Scientist: The target is a PPPDE domain-containing protein from an unclassified Pseudogymnoascus.

Target sequence: MPRLYIAMYEAGTGNYEHWALCLDDGGGVPTIFEVSGEHGTFEKSAVQDEPRNRLRHKRNIAVGEVNERDIPELLKVIDDAKVDNDTTEWNCQDYVIEILERFTRSASLTRTTRSTNGA

Starting nanobody, numbered sequentially along the chain: QVQLVESGGGLVQPGGSLRLSCAASRSISDVIIAGWYRQAPGKERESVASHIKLDITDYADSVKGRFTISRDNAKNTVYLQMNSLKPEDTAVYYCTTRARGSSRTSWGQGTQVTVSS

Co-folded model of the target and the binder:
């Protein structure tokens, strides 16, 4: 079953860790969804890569399992997600949470009962 | 500016349980992440547990299976249920929150937990 998780990276210059939303559909390489940059210049991206191999990776946080039938809706929510370069202090964590909140209004996540670092 | 006040600390024997409460001065419904940190004498402050919106949780390896973080938005309160306590859990425990669209973490003043026979 496809797994959704947050990859957390050590803070560079800010007071909070960088987050990326990751989808592992069992086909090998996860897809990483995130914004990068700084206030006023954030840009979203979707890249197939192993989040544990990226610089400053700290840990993965399990979010849940996504039914395969809901993957098209998840991808649509992510594609439609807005980058808020107008709100002071809006950041990469807001981006991830806003996607998850919108997706869960129309679909279910099956939460696992344990957290793993092996994602 | 949210104010956080921890309670529920105290002295407990090894193997015992405590529940910490963190009362917030305003609504926590827009809090993205709430957490508990601890600091033992002579040690650096460390993360213990985090509760991310949508009931996503993360724990330090040393407390997994023994501690449970939760929040009750209706009561504006964050909890840490601590079971199977060990002397190594002795520390001052701090509650933290960070709201949506904020880069600043709010901290409580801490509550002492002492695990000793």
């Amino acid at each position: 079953m496809p797994r959704l998780y947050i990859a957390m990276y050590e803070a560079g210059t800010g007071n909070y860790e960088h987050w990326a939303l990751c989808l592992d559909d069992g086909g090998g390489v996860p897809t990483i969804f995130e914004v990068s940059g700084e206030h006023g210049t954030f840009e979203k991206s979707a890249v197939q890569d192993e989040p544990r191999n990226r610089l400053r990776h700290k840990r993965n946080i399990a979010v849940g399992e996504v039914n395969e039938r809901d993957i098209p809706e998840l991808l649509k929510v992510i594609d439609d997600a807005k980058v808020d370069n107008d709100t002071t202090e809006w950041n990469c964590q807001d981006y991830v949470i806003e996607i998850l909140e919108r997706f869960t209004r129309s679909a279910s996540l099956t939460r696992t009962t344990r957290s793993t670092n092996g994602a | 500016q949210v104010q956080l006040v921890e309670s529920g600390g105290g002295l407990v024997q090894p193997g015992g349980s405590l529940r910490l409460s963190c009362a917030a001065s305003r609504s926590i419904s827009d809090v993205i992440i709430a957490g508990w940190y601890r600091q033992a004498p002579g040690k650096e402050r460390e993360s213990v547990a985090s509760h991310i919106k949508l009931d996503i949780t993360d724990y330090a390896d040393s407390v997994k299976g023994r501690f449970t973080i939760s929040r009750d938005n209706a009561k504006n309160t964050v909890y840490l249920q601590m079971n199977s306590l060990k002397p190594e859990d002795t520390a001052v425990y701090y509650c933290t929150t960070r709201a949506r669209g904020s880069s600043r973490t709010s901290w409580g003043q801490g509550t002492q937990v002492t695990v000793s026979s």

Colleague: All structures and binding changes here are computed, reflecting how a model judges each variant's interface, and none is measured.

Scientist: What does G101Y do in the binder's CDR3?

Colleague: The modelled interface improves. Glycine offers only a backbone hydrogen bond to the target's D94. Tyrosine keeps it, rests against target W90 and D94, and hydrogen bonds to target E98, although the binder's R100 loses its salt bridge there. The added surface and polar contact probably outweigh that loss. This becomes the current lead.

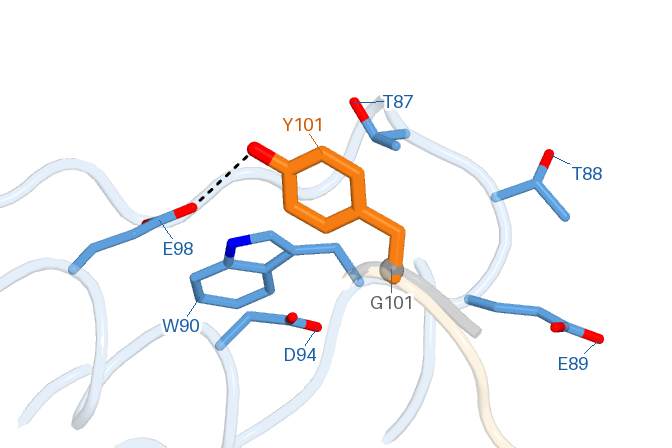
G101Y with target W90, D94 and E98, showing the old side chain in gray, the new one in orange and target residues in blue. In every panel, a dashed line is a polar contact in that particular model; the text goes by what most predictions agree on, which may be fewer bonds.

Scientist: And S103A, further along that loop?

Colleague: It underperforms the current lead in silico. Serine lies against the target's Y16 and hydrogen bonds to its E89 through both backbone and side chain. Alanine only grazes target N15, Y16 and E89, and the binder's S102 loses its backbone bond to target N91. The hydroxyl may help hold this stretch in place.

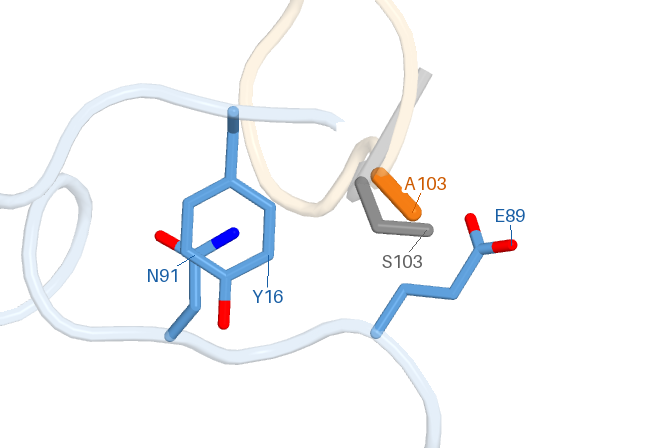
S103A with target Y16, E89 and N91.

Scientist: What about S103W?

Colleague: That is a poorer predicted binder. Tryptophan keeps the backbone bond to target E89 and spreads across target Y16, F42, E89 and N91, but the side-chain hydrogen bond disappears. Broader contact apparently cannot replace a hydroxyl facing the glutamate.

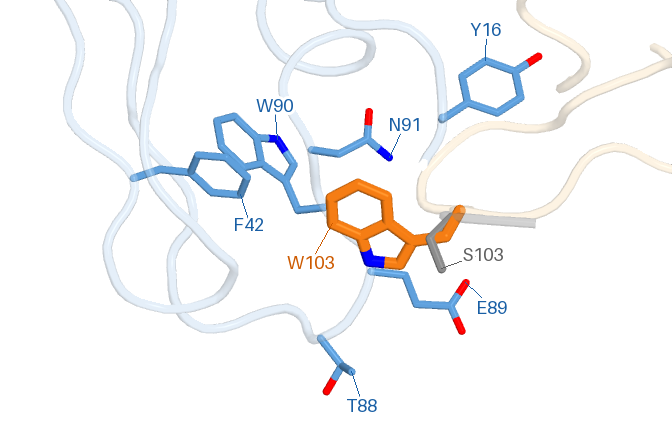
S103W with target Y16, F42, E89 and N91.

Scientist: How does S103T fare?

Colleague: It outperforms the current lead in silico. Threonine preserves serine's packing on target Y16 and its bonds to target E89, so the contacts alone don't explain the gain. Its branched side chain might steady the loop while still supplying a hydroxyl. The current lead is now G101Y+S103T.

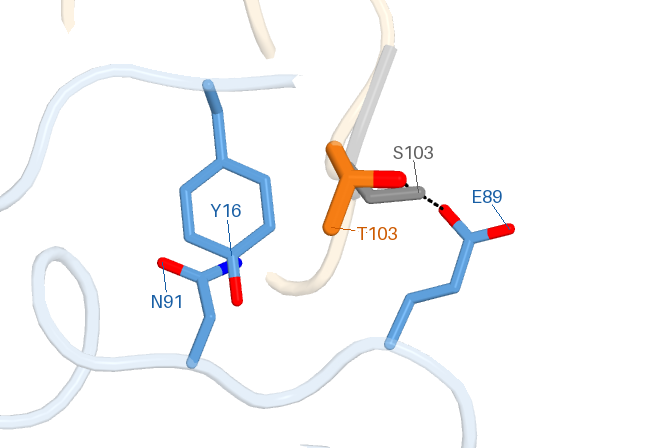
S103T with target Y16, E89 and N91.

Scientist: What happens with Y101R?

Colleague: The modelled interface is essentially unchanged. In the current lead, tyrosine lies against target T87, W90 and D94. Arginine retains the T87 contact and the backbone bond to D94, and replaces the hydrogen bond to target E98 with a salt bridge. The binder's R98 also picks up target Y16. Charge pairing may offset the lost ring packing, and tyrosine stays.

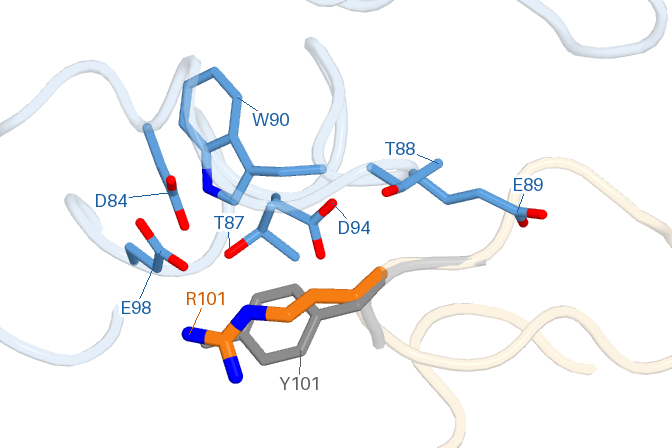
Y101R with target T87, W90, D94 and E98.

Scientist: And Y101G?

Colleague: The modelled interface deteriorates sharply. Only the backbone bond to target D94 survives at this position. The packing on target T87, W90 and D94 and the bond to E98 all go, as does the bond from binder S102 to target N91. With tyrosine and arginine both serving, this site seems to need a long side chain with a polar end.

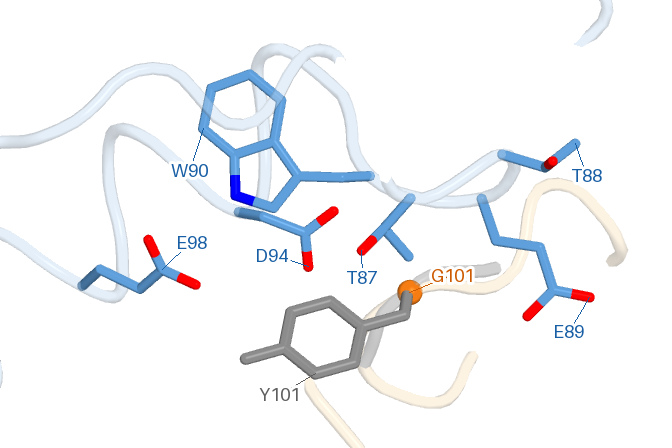
Y101G with target T87, W90, D94 and E98.

Scientist: Over in CDR2, what does D58M do?

Colleague: It makes a much poorer predicted binder. Aspartate sits against R59 and I61 on a target strand and forms a salt bridge with that arginine. Methionine touches both but has no charge to pair. The binder's Y59 loses its backbone bond to target R59, while binder I32 and I33 come away from target Q93 and W19, respectively. The salt bridge may help position this whole face.

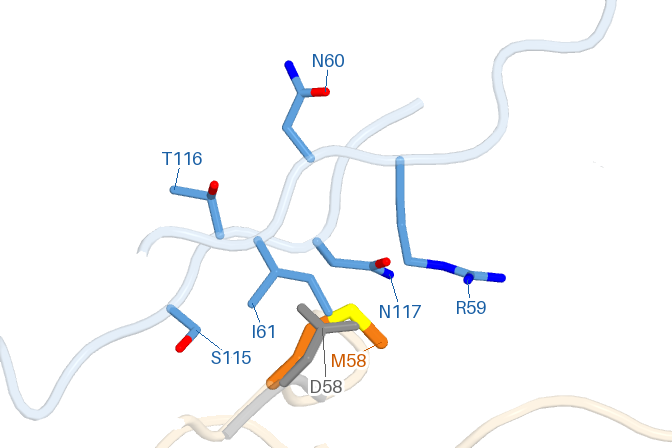
D58M with target R59, N60 and I61.

Scientist: How about R100Y in CDR3?

Colleague: It underperforms badly in silico. The binder's arginine forms salt bridges with E98 and E101 on a target helix. Tyrosine instead leans on target I97 and hydrogen bonds to E101, and binder T103 loses its backbone bond to target E89. A neutral ring looks like a weak substitute for positive charge beside these glutamates.

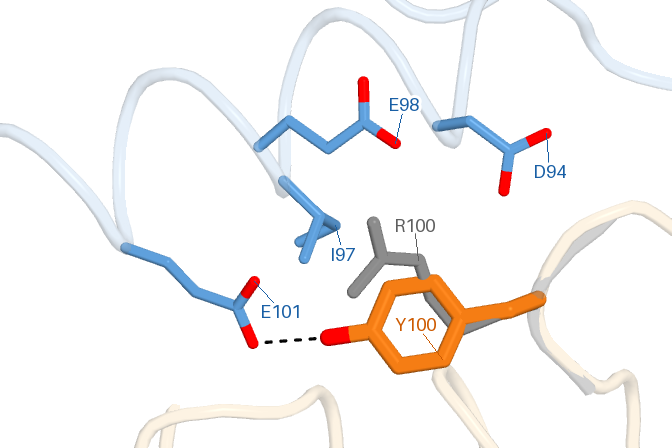
R100Y with target I97, E98 and E101.

Scientist: What comes of R98K, also in CDR3?

Colleague: It performs about the same in silico. The binder's arginine packs against target Q93 and hydrogen bonds to it. Lysine does both and also touches target Y16. Either flexible, positively charged hydrogen-bond donor seems adequate, and the current lead keeps arginine.

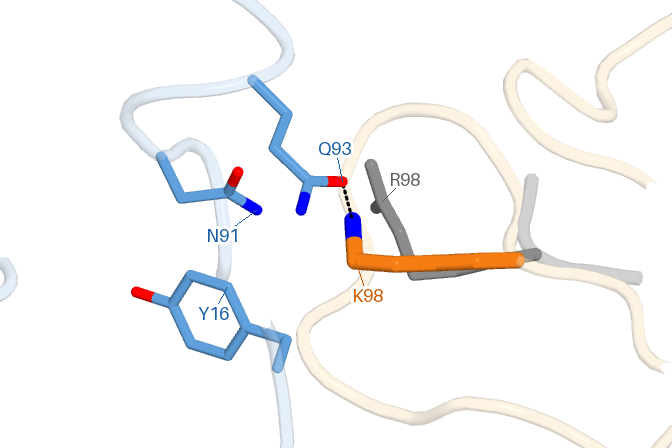
R98K with target Y16 and Q93.

Scientist: What about D58G?

Colleague: The modelled interface deteriorates a great deal. Glycine gives up aspartate's salt bridge and packing with target R59 and hardly reaches target I61. Binder Y59 again loses its backbone bond. Removing the side chain takes away charge and surface together, so this trial cannot separate their contributions.

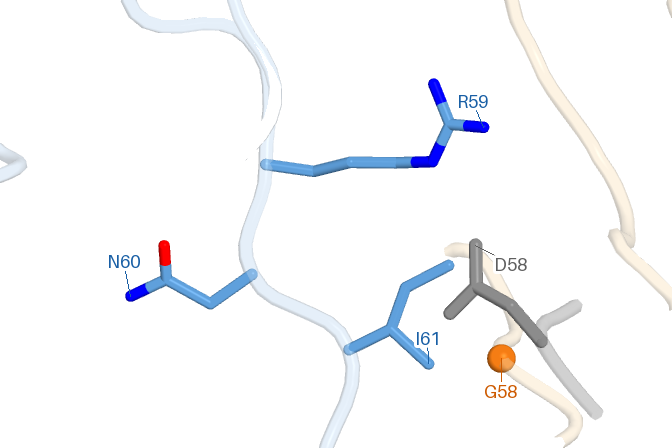
D58G with target R59 and I61.

Scientist: And D58Y?

Colleague: It too is a far poorer predicted binder. Tyrosine covers target R59 and I61, as aspartate does, and extends to target S115, yet the salt bridge and binder Y59's backbone bond are missing. Since methionine also retains packing and fares badly, the negative charge is probably what matters.

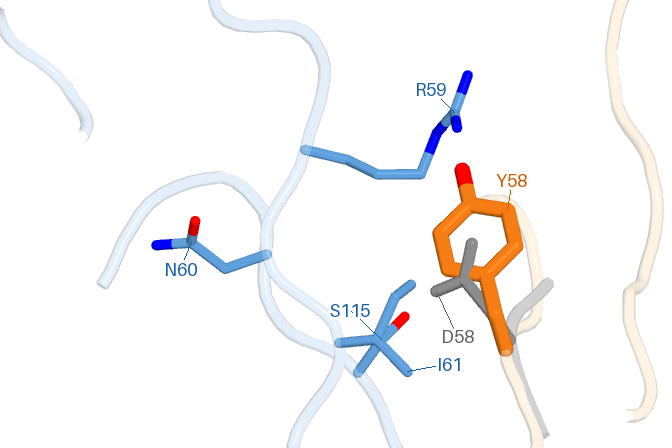
D58Y with target R59, I61 and S115.

Scientist: How does R98Y turn out?

Colleague: In silico, it underperforms by a wide margin. The model cannot place this variant with confidence, so I can't say what replaces arginine's contacts with target Q93. A rigid, uncharged ring may not suit a site that accepts lysine, but that is conjecture.

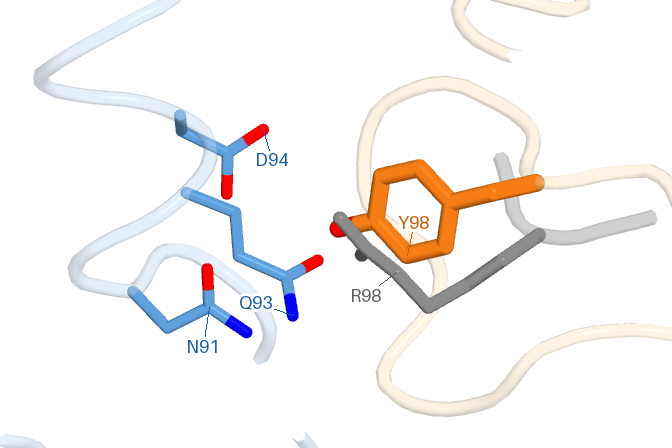
R98Y with target N91, Q93 and D94.

Scientist: What does R100V do?

Colleague: The modelled interface deteriorates. Valine merely brushes target D94, and the salt bridges to target E98 and E101 vanish, though binder I32 gains contact with target W19. Both neutral replacements therefore point to the value of arginine's charge. The contacts don't explain why valine costs less than tyrosine.

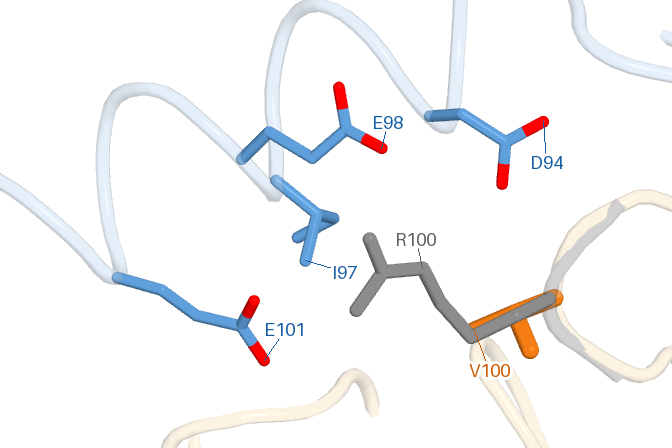
R100V with target D94, E98 and E101.

Scientist: And T57M in CDR2?

Colleague: It is neither a better nor a poorer predicted binder. Threonine scarcely meets target I61, and methionine only skims I61 and S115. Elsewhere, binder R98 gains contact with target Y16. Position 57 appears too peripheral for this edit to matter, and threonine remains.

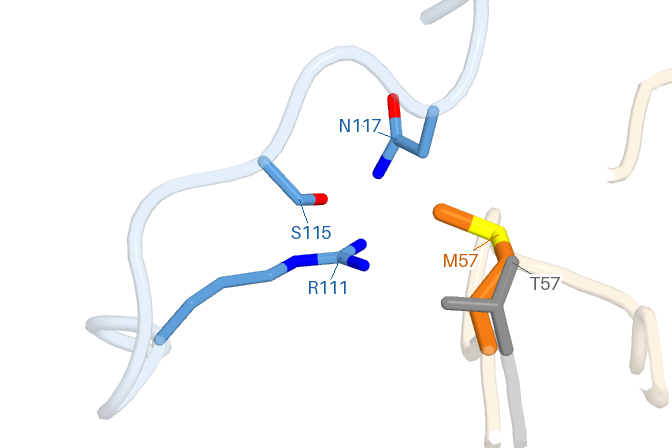
T57M with target R111, S115 and N117.

Scientist: What about S102R in CDR3?

Colleague: The modelled interface holds steady. Serine and arginine each bond to target N91 through the backbone, which probably explains why the side chain makes little difference. Arginine forms no salt bridge, even in this acidic neighbourhood, so the current lead keeps serine.

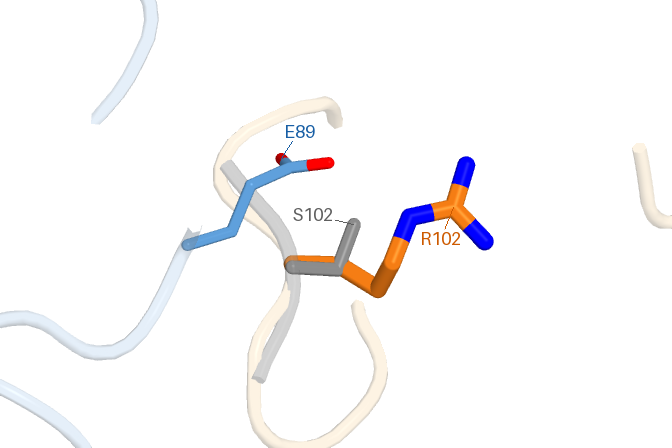
S102R with target E89.

Scientist: How does L54Y fare in CDR2?

Colleague: The result is a much poorer predicted binder. Like leucine, tyrosine packs on the target's helical L100 and E101 and makes a backbone bond to target R111. The changes lie elsewhere: binder K53 leaves target I97 and binder Y59 loses its bond to target R59, while binder R100 gains packing on target E98. The larger ring may nudge CDR2 out of position, though the contacts only partly explain so large a drop.

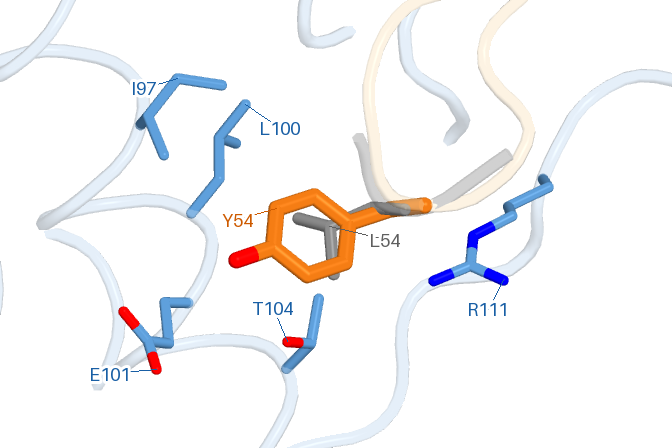
L54Y with target I97, L100, E101 and R111.

Scientist: What happens with I33L in CDR1?

Colleague: It roughly matches the current lead in silico. Isoleucine packs against W19 on a target strand, whereas leucine makes only glancing contact. Binder Y59's backbone bond also goes, which suggests that losing this bond alone doesn't account for the large drops in other trials. Isoleucine stays.

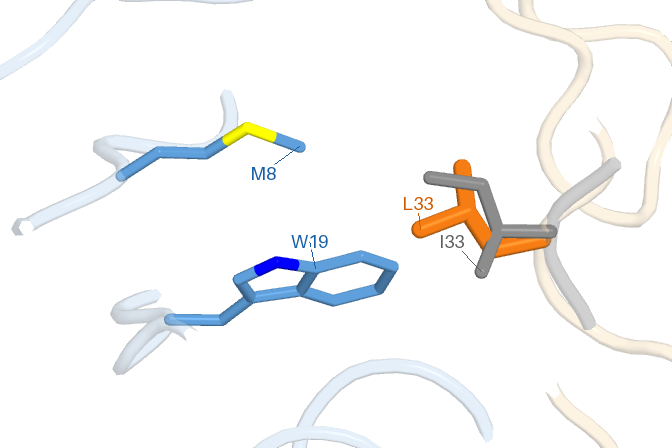
I33L with target M8 and W19.

Scientist: And D58R?

Colleague: The modelled interface deteriorates severely. Arginine still lies against target R59 and I61, but puts a positive charge beside R59 where aspartate forms a salt bridge. Binder Y59's bond is lost, and binder R98 gains contact with target Y16. Repulsion may contribute, but neutral replacements also fare badly, so the missing acid is the likely common cause.

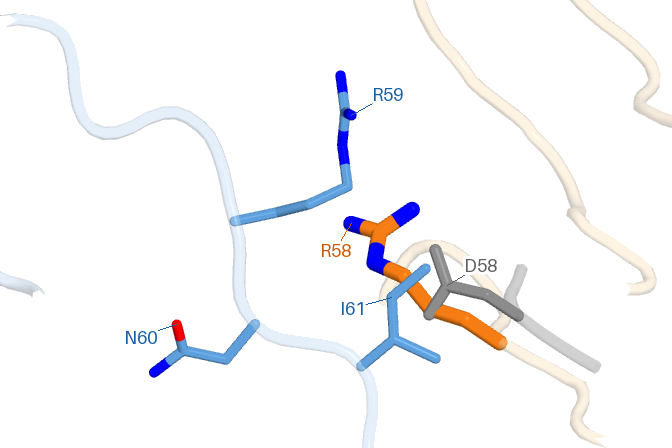
D58R with target R59 and I61.

Scientist: What does I52V do in CDR2?

Colleague: It underperforms in silico and is not kept. Isoleucine spans target W19 and I61, while the shorter valine reaches only W19. Binder S50 gains a hydrogen bond to target R59, and binder R100 packs on target E98. However, binder Y59, Y101 and T103 each lose a bond, to target R59, E98 and E89 respectively. Isoleucine's extra carbon may fill this hydrophobic patch and help seat the other loops.

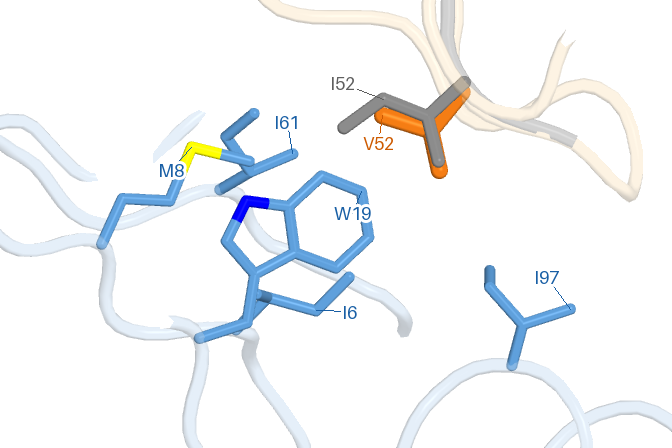
I52V with target W19, I61 and I97.

Scientist: Which design comes out best overall?

Colleague: G101Y+S103T. It is a far better predicted binder than the starting nanobody, and its interface is modelled with confidence.

Final sequence: QVQLVESGGGLVQPGGSLRLSCAASRSISDVIIAGWYRQAPGKERESVASHIKLDITDYADSVKGRFTISRDNAKNTVYLQMNSLKPEDTAVYYCTTRARYSTRTSWGQGTQVTVSS

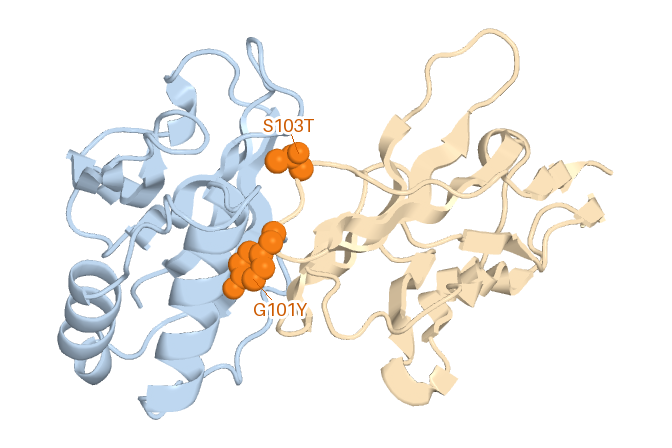
The final complex, with the target in pale blue, the binder in pale orange and side chains that differ from the start as orange spheres.

Scientist: So what does this target want from a binder?

Colleague: The predictions favor matched charges on either side of a snug hydrophobic patch. The binder's D58 supplies an acid for target R59, and its R100 supplies a base for target E98 and E101. Between them, binder I52 spans target W19 and I61, and binder L54 fits against target L100 and E101.

In the binder's CDR3, they favor tyrosine or arginine at 101 to reach target E98, and a small hydroxyl-bearing residue at 103, preferably threonine, for target Y16 and E89. Arginine or lysine at 98 suits target Q93. Binder positions 33, 57 and 102 tolerate the edits tried, without a predicted gain.

The predictions argue against removing the charge at binder 58 or 100, shortening 52, leaving glycine at 101, placing alanine or tryptophan at 103, or putting tyrosine at 54 or 98. Touching more of the target does not reliably make up for losing a well-matched polar partner.